# A nanobody against a Phytohabitans AP2-like integrase N-terminal domain-containing protein

The target sequence: MARLAKLVEQANLISHEPIPGTPGVLVQVQLHHDRDRGWWEVTARETRGDRRKTQQRYQSEQEAQEVLGRVYALYEGQGRWEVQNYRER

The starting nanobody, numbered sequentially along the chain: QVQLVESGGGLVQAGGSLRLSCAASGSDLSDVVTGWYRQAPGKQRDFLAVILKSGSIEYADSVKGRFTISRDNAKNTAYLQMNSLKVEDTAVYYCAAYKVGRRIKRYWGQGTQVTVSS

Predicted structure:
Amino acid sequence: MARLAKLVEQANLISHEPIPGTPGVLVQVQLHHDRDRGWWEVTARETRGDRRKTQQRYQSEQEAQEVLGRVYALYEGQGRWEVQNYRER
Amino acid sequence: QVQLVESGGGLVQAGGSLRLSCAASGSDLSDVVTGWYRQAPGKQRDFLAVILKSGSIEYADSVKGRFTISRDNAKNTAYLQMNSLKVEDTAVYYCAAYKVGRRIKRYWGQGTQVTVSS
């Protein structure tokens, strides 16, 4: 039986220069937590070009959070991050 | 509240070197992701280098081999050593800190001007 991973955080990198008819979001990053298996999963998806998607699982929240920080830092100059947190709403 | 202050910018001849400093207060740099960026007039802000809480480092391809990021936790200061400077490196340089946890908190310095003359 598949266990639903809970979305904990989502971030969208919004283009500084939106082009009509194209996605304004350049990159979407999501953090999921699977309580049953203990994974923290980071998914990053580009919305333009090759539309690459990466997905990696980590055994600790600290590892996953460091990866989120890396992604935010690497892309910061390309746009503006909008972050949504779903923890304990 | 984390505050970041850049210093060490100035005028330098092509081929020269500068070391930028980013002094932090309000949080330990060992607890954040620290990055260096630059922005030239009329251009997007460029990623240059990042040092993670773990100490792992990444560079933009355009500066790899010329620029070195480092962090001195005792002084709560990050550095960007810039060597073999070119005219195209002329920009305002910024440091930033990312405190990652329940929410991402981002902090920027005011910037320091670097001008490279031929």

All structures and effects on binding here came from computation, not from experiment.

## The CDR3 loop

The first candidate carried R103G, and its predicted effect on binding was strongly favorable. With Arg103 in CDR3, the nanobody had no reliable placement on the target. With glycine it had one, and the backbone at 103 hydrogen-bonded to the target's Glu9. Losing the side chain probably let the loop approach that strand. This became the template, the design on which further edits were made.

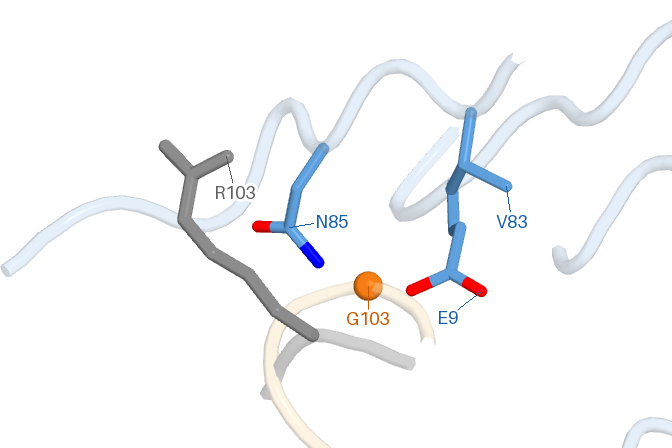
R103G beside the target's Glu9, Val83 and Asn85, with the old side chain gray, the new one orange and target residues blue. The close-ups each come from a single predicted structure, whose polar contacts are dashed; the text goes by what most predictions agree on, which may be fewer bonds.

With Y98E, predicted binding went down sharply. The binder's Tyr98 had rested against the target's Ala73 and Glu76, hydrogen-bonding to the latter. Glutamate left the placement uncertain, plausibly because it removed a ring and brought like charges together. We kept the template.

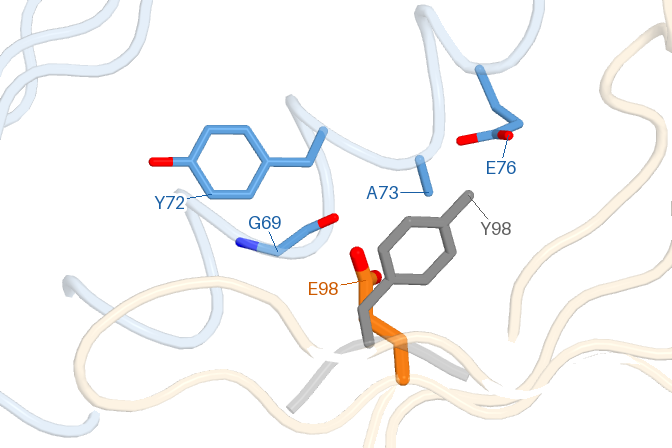
Y98E near the target's Gly69, Tyr72, Ala73 and Glu76.

## CDR2, CDR3 and the target's helical face

With L52I+R106S, the modelled complex seemed more loosely bound. In CDR2, Leu52 had lain against the target's Glu66 and Arg70; isoleucine kept only Glu66. In CDR3, Arg106 had made a salt bridge to the target's Glu76 and a hydrogen bond to its Trp81 backbone; serine merely grazed Glu76. The binder's Ser54 backbone and Tyr98 also lost hydrogen bonds. Either edit could have been responsible, and neither was kept.

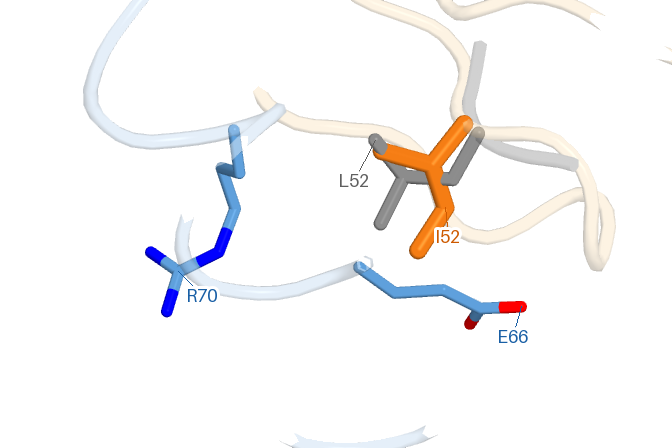
L52I beside the target's Glu66 and Arg70.

The computed effect of V50P+L52M was strongly unfavorable. The binder's Val50 had covered the target's Ala73, and Leu52 its Glu66 and Arg70, but this candidate found no dependable position. Proline may have distorted the nanobody's strand, though we could not separate that from the methionine.

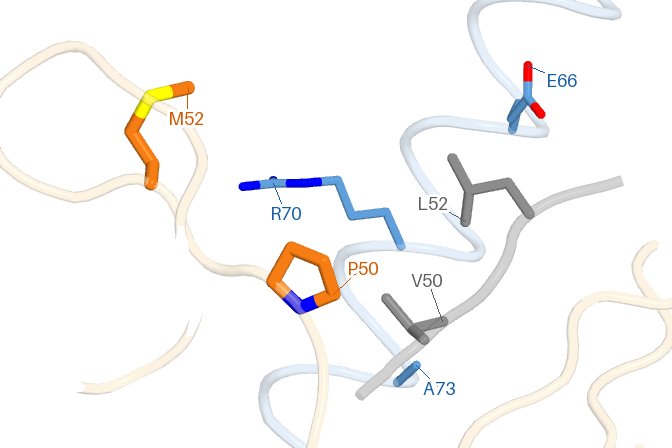
V50P+L52M laid onto the template's pose, with the target's Glu66, Arg70 and Ala73.

Predicted binding also fell steeply with L52A+R106P, and no clear binding arrangement remained. Alanine has little of the reach with which Leu52 met the target's Glu66 and Arg70, and proline cannot reproduce the salt bridge or side-chain hydrogen bonding of Arg106. Either loss might have mattered.

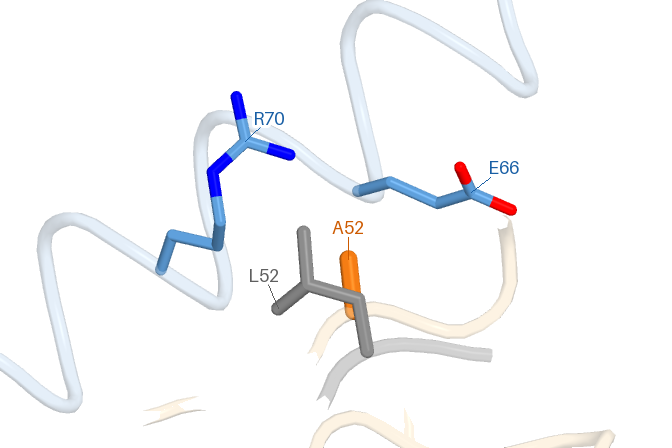
L52A with the target's Glu66 and Arg70.

With I104V, the modelled complex seemed about as tightly bound as the template. The binder's Ile104 had leaned on the target's Tyr72, and valine touched both Tyr72 and Val83. A smaller hydrophobic residue was apparently tolerated, but with no clear gain, the template stayed.

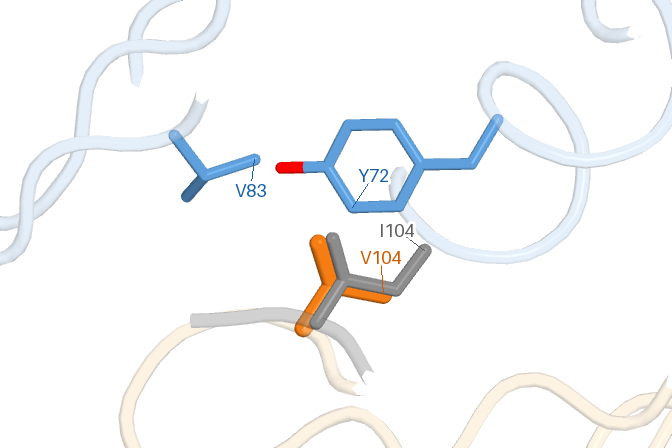
I104V beside the target's Tyr72 and Val83.

For L52H+S54K, the predicted effect was strongly unfavorable. The binder's Ser54 had held the target's Glu66 through both backbone and side chain, with Leu52 alongside. You might expect lysine to suit a glutamate, yet the placement became unreliable. Perhaps the short hydroxyl fitted better, or histidine was a poor substitute for leucine.

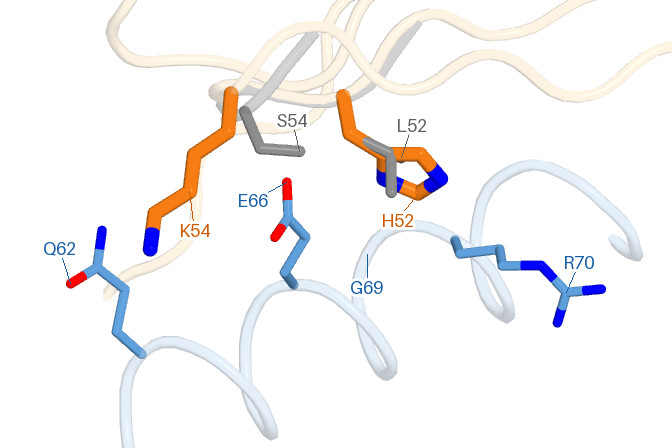
L52H+S54K laid onto the template's pose, with the target's Gln62, Glu66, Gly69 and Arg70.

With V50I, predicted binding essentially stayed put. The larger side chain traded the target's Ala73 for Arg70 and Leu74, while the binder's Glu58 shifted its packing from Leu74 to Arg70. Contacts seemed to be redistributed rather than improved, so we kept valine.

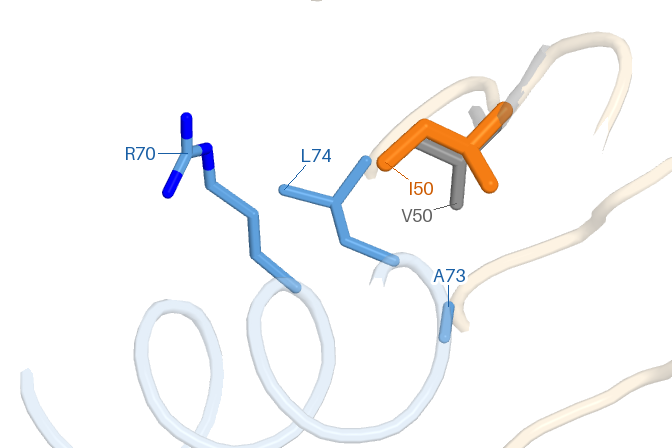
V50I among the target's Arg70, Ala73 and Leu74.

With Y98P, the complex was predicted to be far more loosely bound, and its arrangement was uncertain. Proline removed the ring that had covered the target's Ala73 and Glu76, and it also constrains the backbone. Together with Y98E, this suggested that the ring mattered.

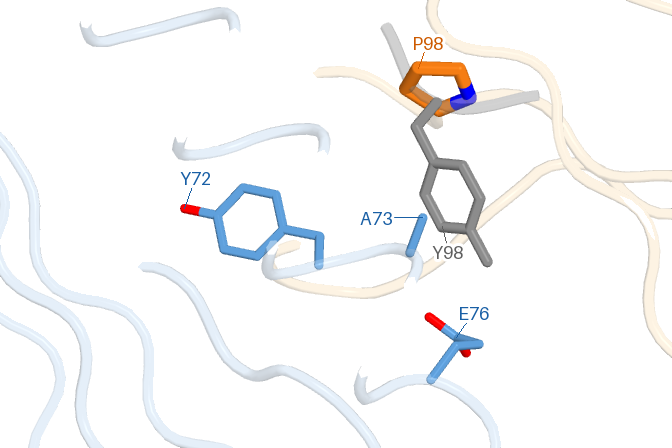
Y98P laid onto the template's pose, with the target's Tyr72, Ala73 and Glu76.

The computed effect of L52I+R106N was strongly unfavorable, with no trustworthy placement. Asparagine is shorter than arginine and uncharged, so it could not keep the salt bridge to the target's Glu76. But isoleucine had earlier lost contact with the target's Arg70, and the blame again could not be divided.

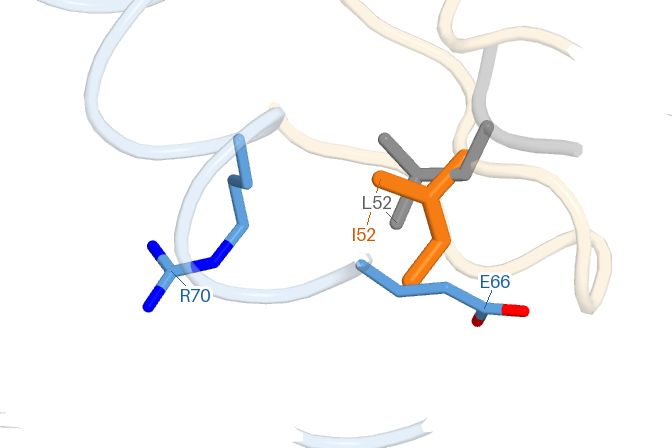
L52I, from the candidate also carrying R106N, with the target's Glu66 and Arg70.

With K53L, predicted binding went down. The binder's Lys53 had only brushed the target's Glu66, whereas leucine settled against it, so the contacts alone did not explain the drop. One possibility was that a positive charge helped near this acidic residue even without a close pairing. Lysine stayed.

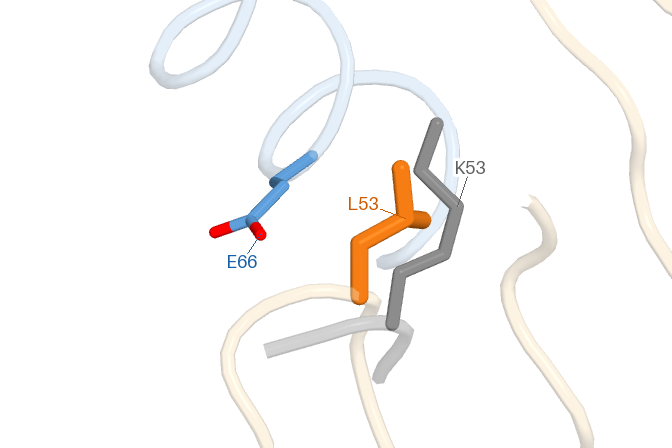
K53L beside the target's Glu66.

## CDR3 between the target's helix and strands

With V100L+I104L, the modelled complex seemed more tightly bound. The binder's Val100 had contacted the target's Gln65 and Tyr72, and leucine added Gly69. At 104, leucine kept Tyr72 and also reached the target's Trp81 and Val83. The framework's Phe47 gained contact with the target's Ala73 as well. The leucines probably filled the space around Tyr72 more completely, though neither was tested alone. This pair went into the template.

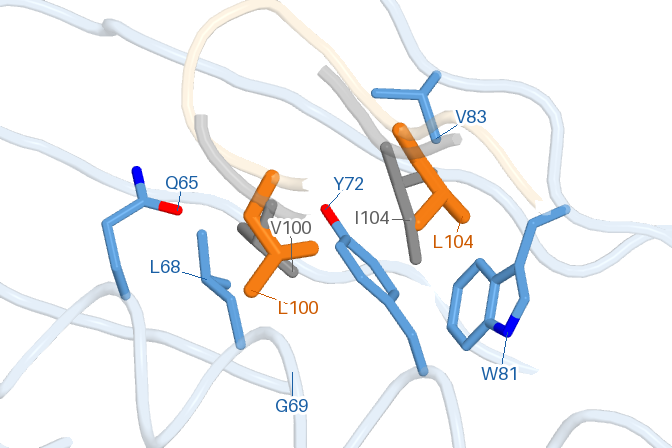
V100L+I104L with the target's Gln65, Leu68, Gly69, Tyr72, Trp81 and Val83.

The predicted effect of G103L was strongly unfavorable. In this template, Gly103 lay in light contact with the target's Glu9, Val83 and Asn85. Leucine, like the original arginine, left the nanobody without a settled position, suggesting that bulk was the problem rather than charge alone.

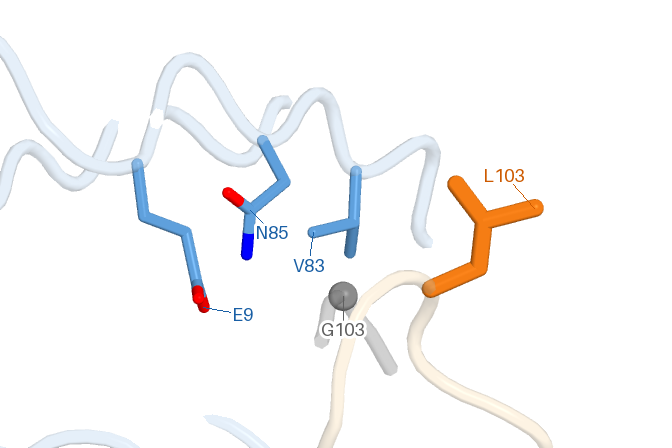
G103L near the target's Glu9, Val83 and Asn85.

With G101T, computed binding declined. The backbone of the binder's Gly101 had hydrogen-bonded to the target's Arg87; threonine lost that bond and only skimmed Gln65. The binder's Leu100 gained a backbone hydrogen bond to Gln65 but left the target's Gly69, and Tyr98 picked up the target's Tyr72. A branched residue apparently reshaped the loop at a net cost, so glycine remained.

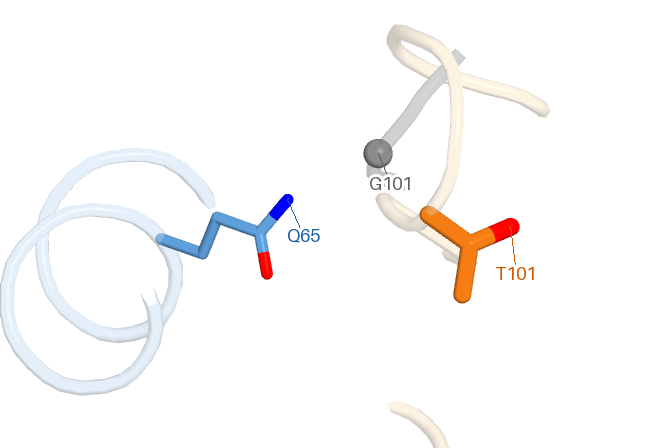
G101T beside the target's Gln65.

With Y98F, the modelled complex seemed more tightly bound. Both rings lay against the target's Ala73 and Glu76, so the contacts did not explain the gain. In this template, however, Tyr98 no longer hydrogen-bonded to Glu76, and removing an unpaired hydroxyl may have made the ring easier to bury. Phe98 was carried forward.

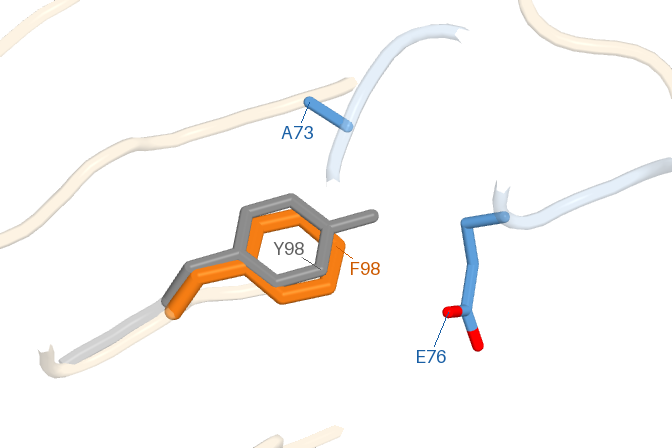
Y98F against the target's Ala73 and Glu76.

The computed effect of G103W was strongly unfavorable. Gly103 had again been making its backbone hydrogen bond to the target's Glu9, while tryptophan found no consistent partner. The binder's Leu104 and Arg106 both lost the target's Trp81, and Phe47 lost Ala73. The large ring probably pushed the loop away from the strands.

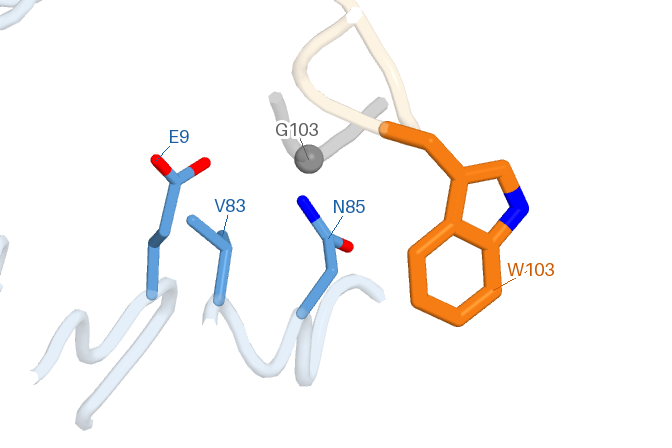
G103W with the target's Glu9, Val83 and Asn85.

With R102Y, predicted binding stayed about where it was. The binder's Arg102 had made only glancing contact with the target's Asn85, and tyrosine rested on Arg87 instead. Such different side chains faring alike suggested a permissive position at the rim. The template kept arginine.

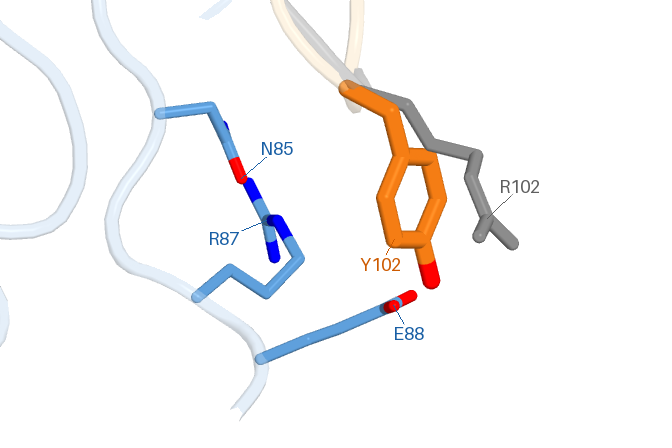
R102Y near the target's Asn85, Arg87 and Glu88.

With F98D, the complex was predicted to be much more loosely bound, with no reliable placement. Aspartate removed the ring over the target's Ala73 and, like glutamate before it, introduced a negative charge where the ring had met Glu76. Phenylalanine stayed.

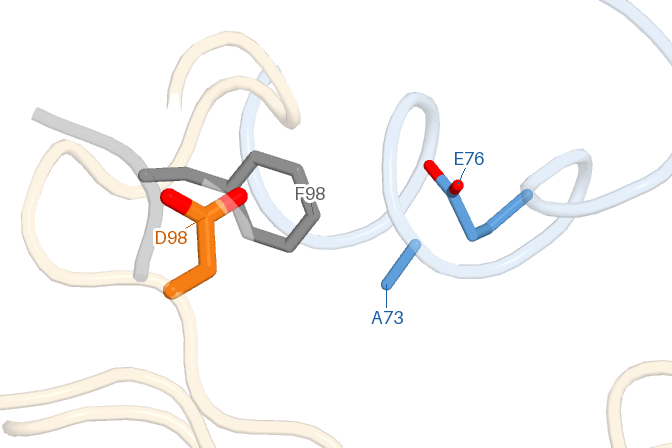
F98D beside the target's Ala73 and Glu76.

## What the target wants

The best design carried Y98F+V100L+R103G+I104L. It was predicted to bind far better than the start, with a confidently modelled interface.

Its sequence: QVQLVESGGGLVQAGGSLRLSCAASGSDLSDVVTGWYRQAPGKQRDFLAVILKSGSIEYADSVKGRFTISRDNAKNTAYLQMNSLKVEDTAVYYCAAFKLGRGLKRYWGQGTQVTVSS

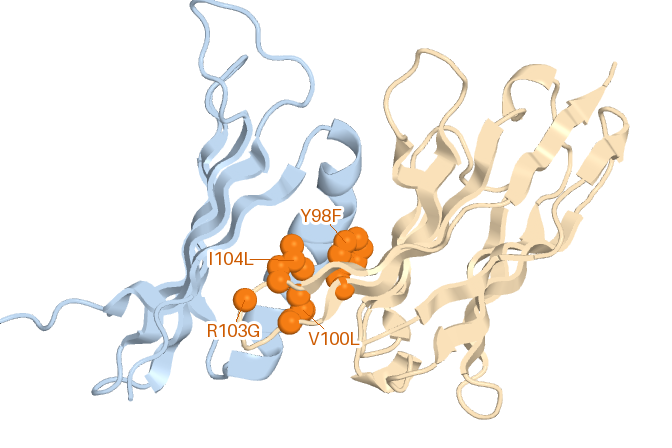
The whole final complex, with the target pale blue, the binder pale orange and the side chains that differ from the start as orange spheres.

The predictions favored hydrophobic cover for the target's helix. That meant an aromatic ring at binder position 98, preferably phenylalanine, over Ala73 and Glu76, and leucines together at 100 and 104 around Tyr72. The framework's Tyr37, Phe47 and Trp108 covered the neighboring surface, though they were never edited.

Toward the target's strands and adjoining loop, the predictions favored glycine at binder positions 103 and 101, whose backbones reached the target's Glu9 and Arg87. The binder's Arg106 ended with a hydrogen bond to the Trp81 backbone, without its earlier salt bridge.

In and around CDR2, they favored keeping Leu52, Lys53 and Ser54 by the target's Glu66, while the unedited Glu58 paired with its Arg70. Binder positions 52, 54 and 106 were only changed in pairs, so their individual needs remained less certain. Position 50 accepted valine or isoleucine, and 102 arginine or tyrosine.

Above all, the predictions argued against bulk at binder position 103 and against an acid or proline at 98.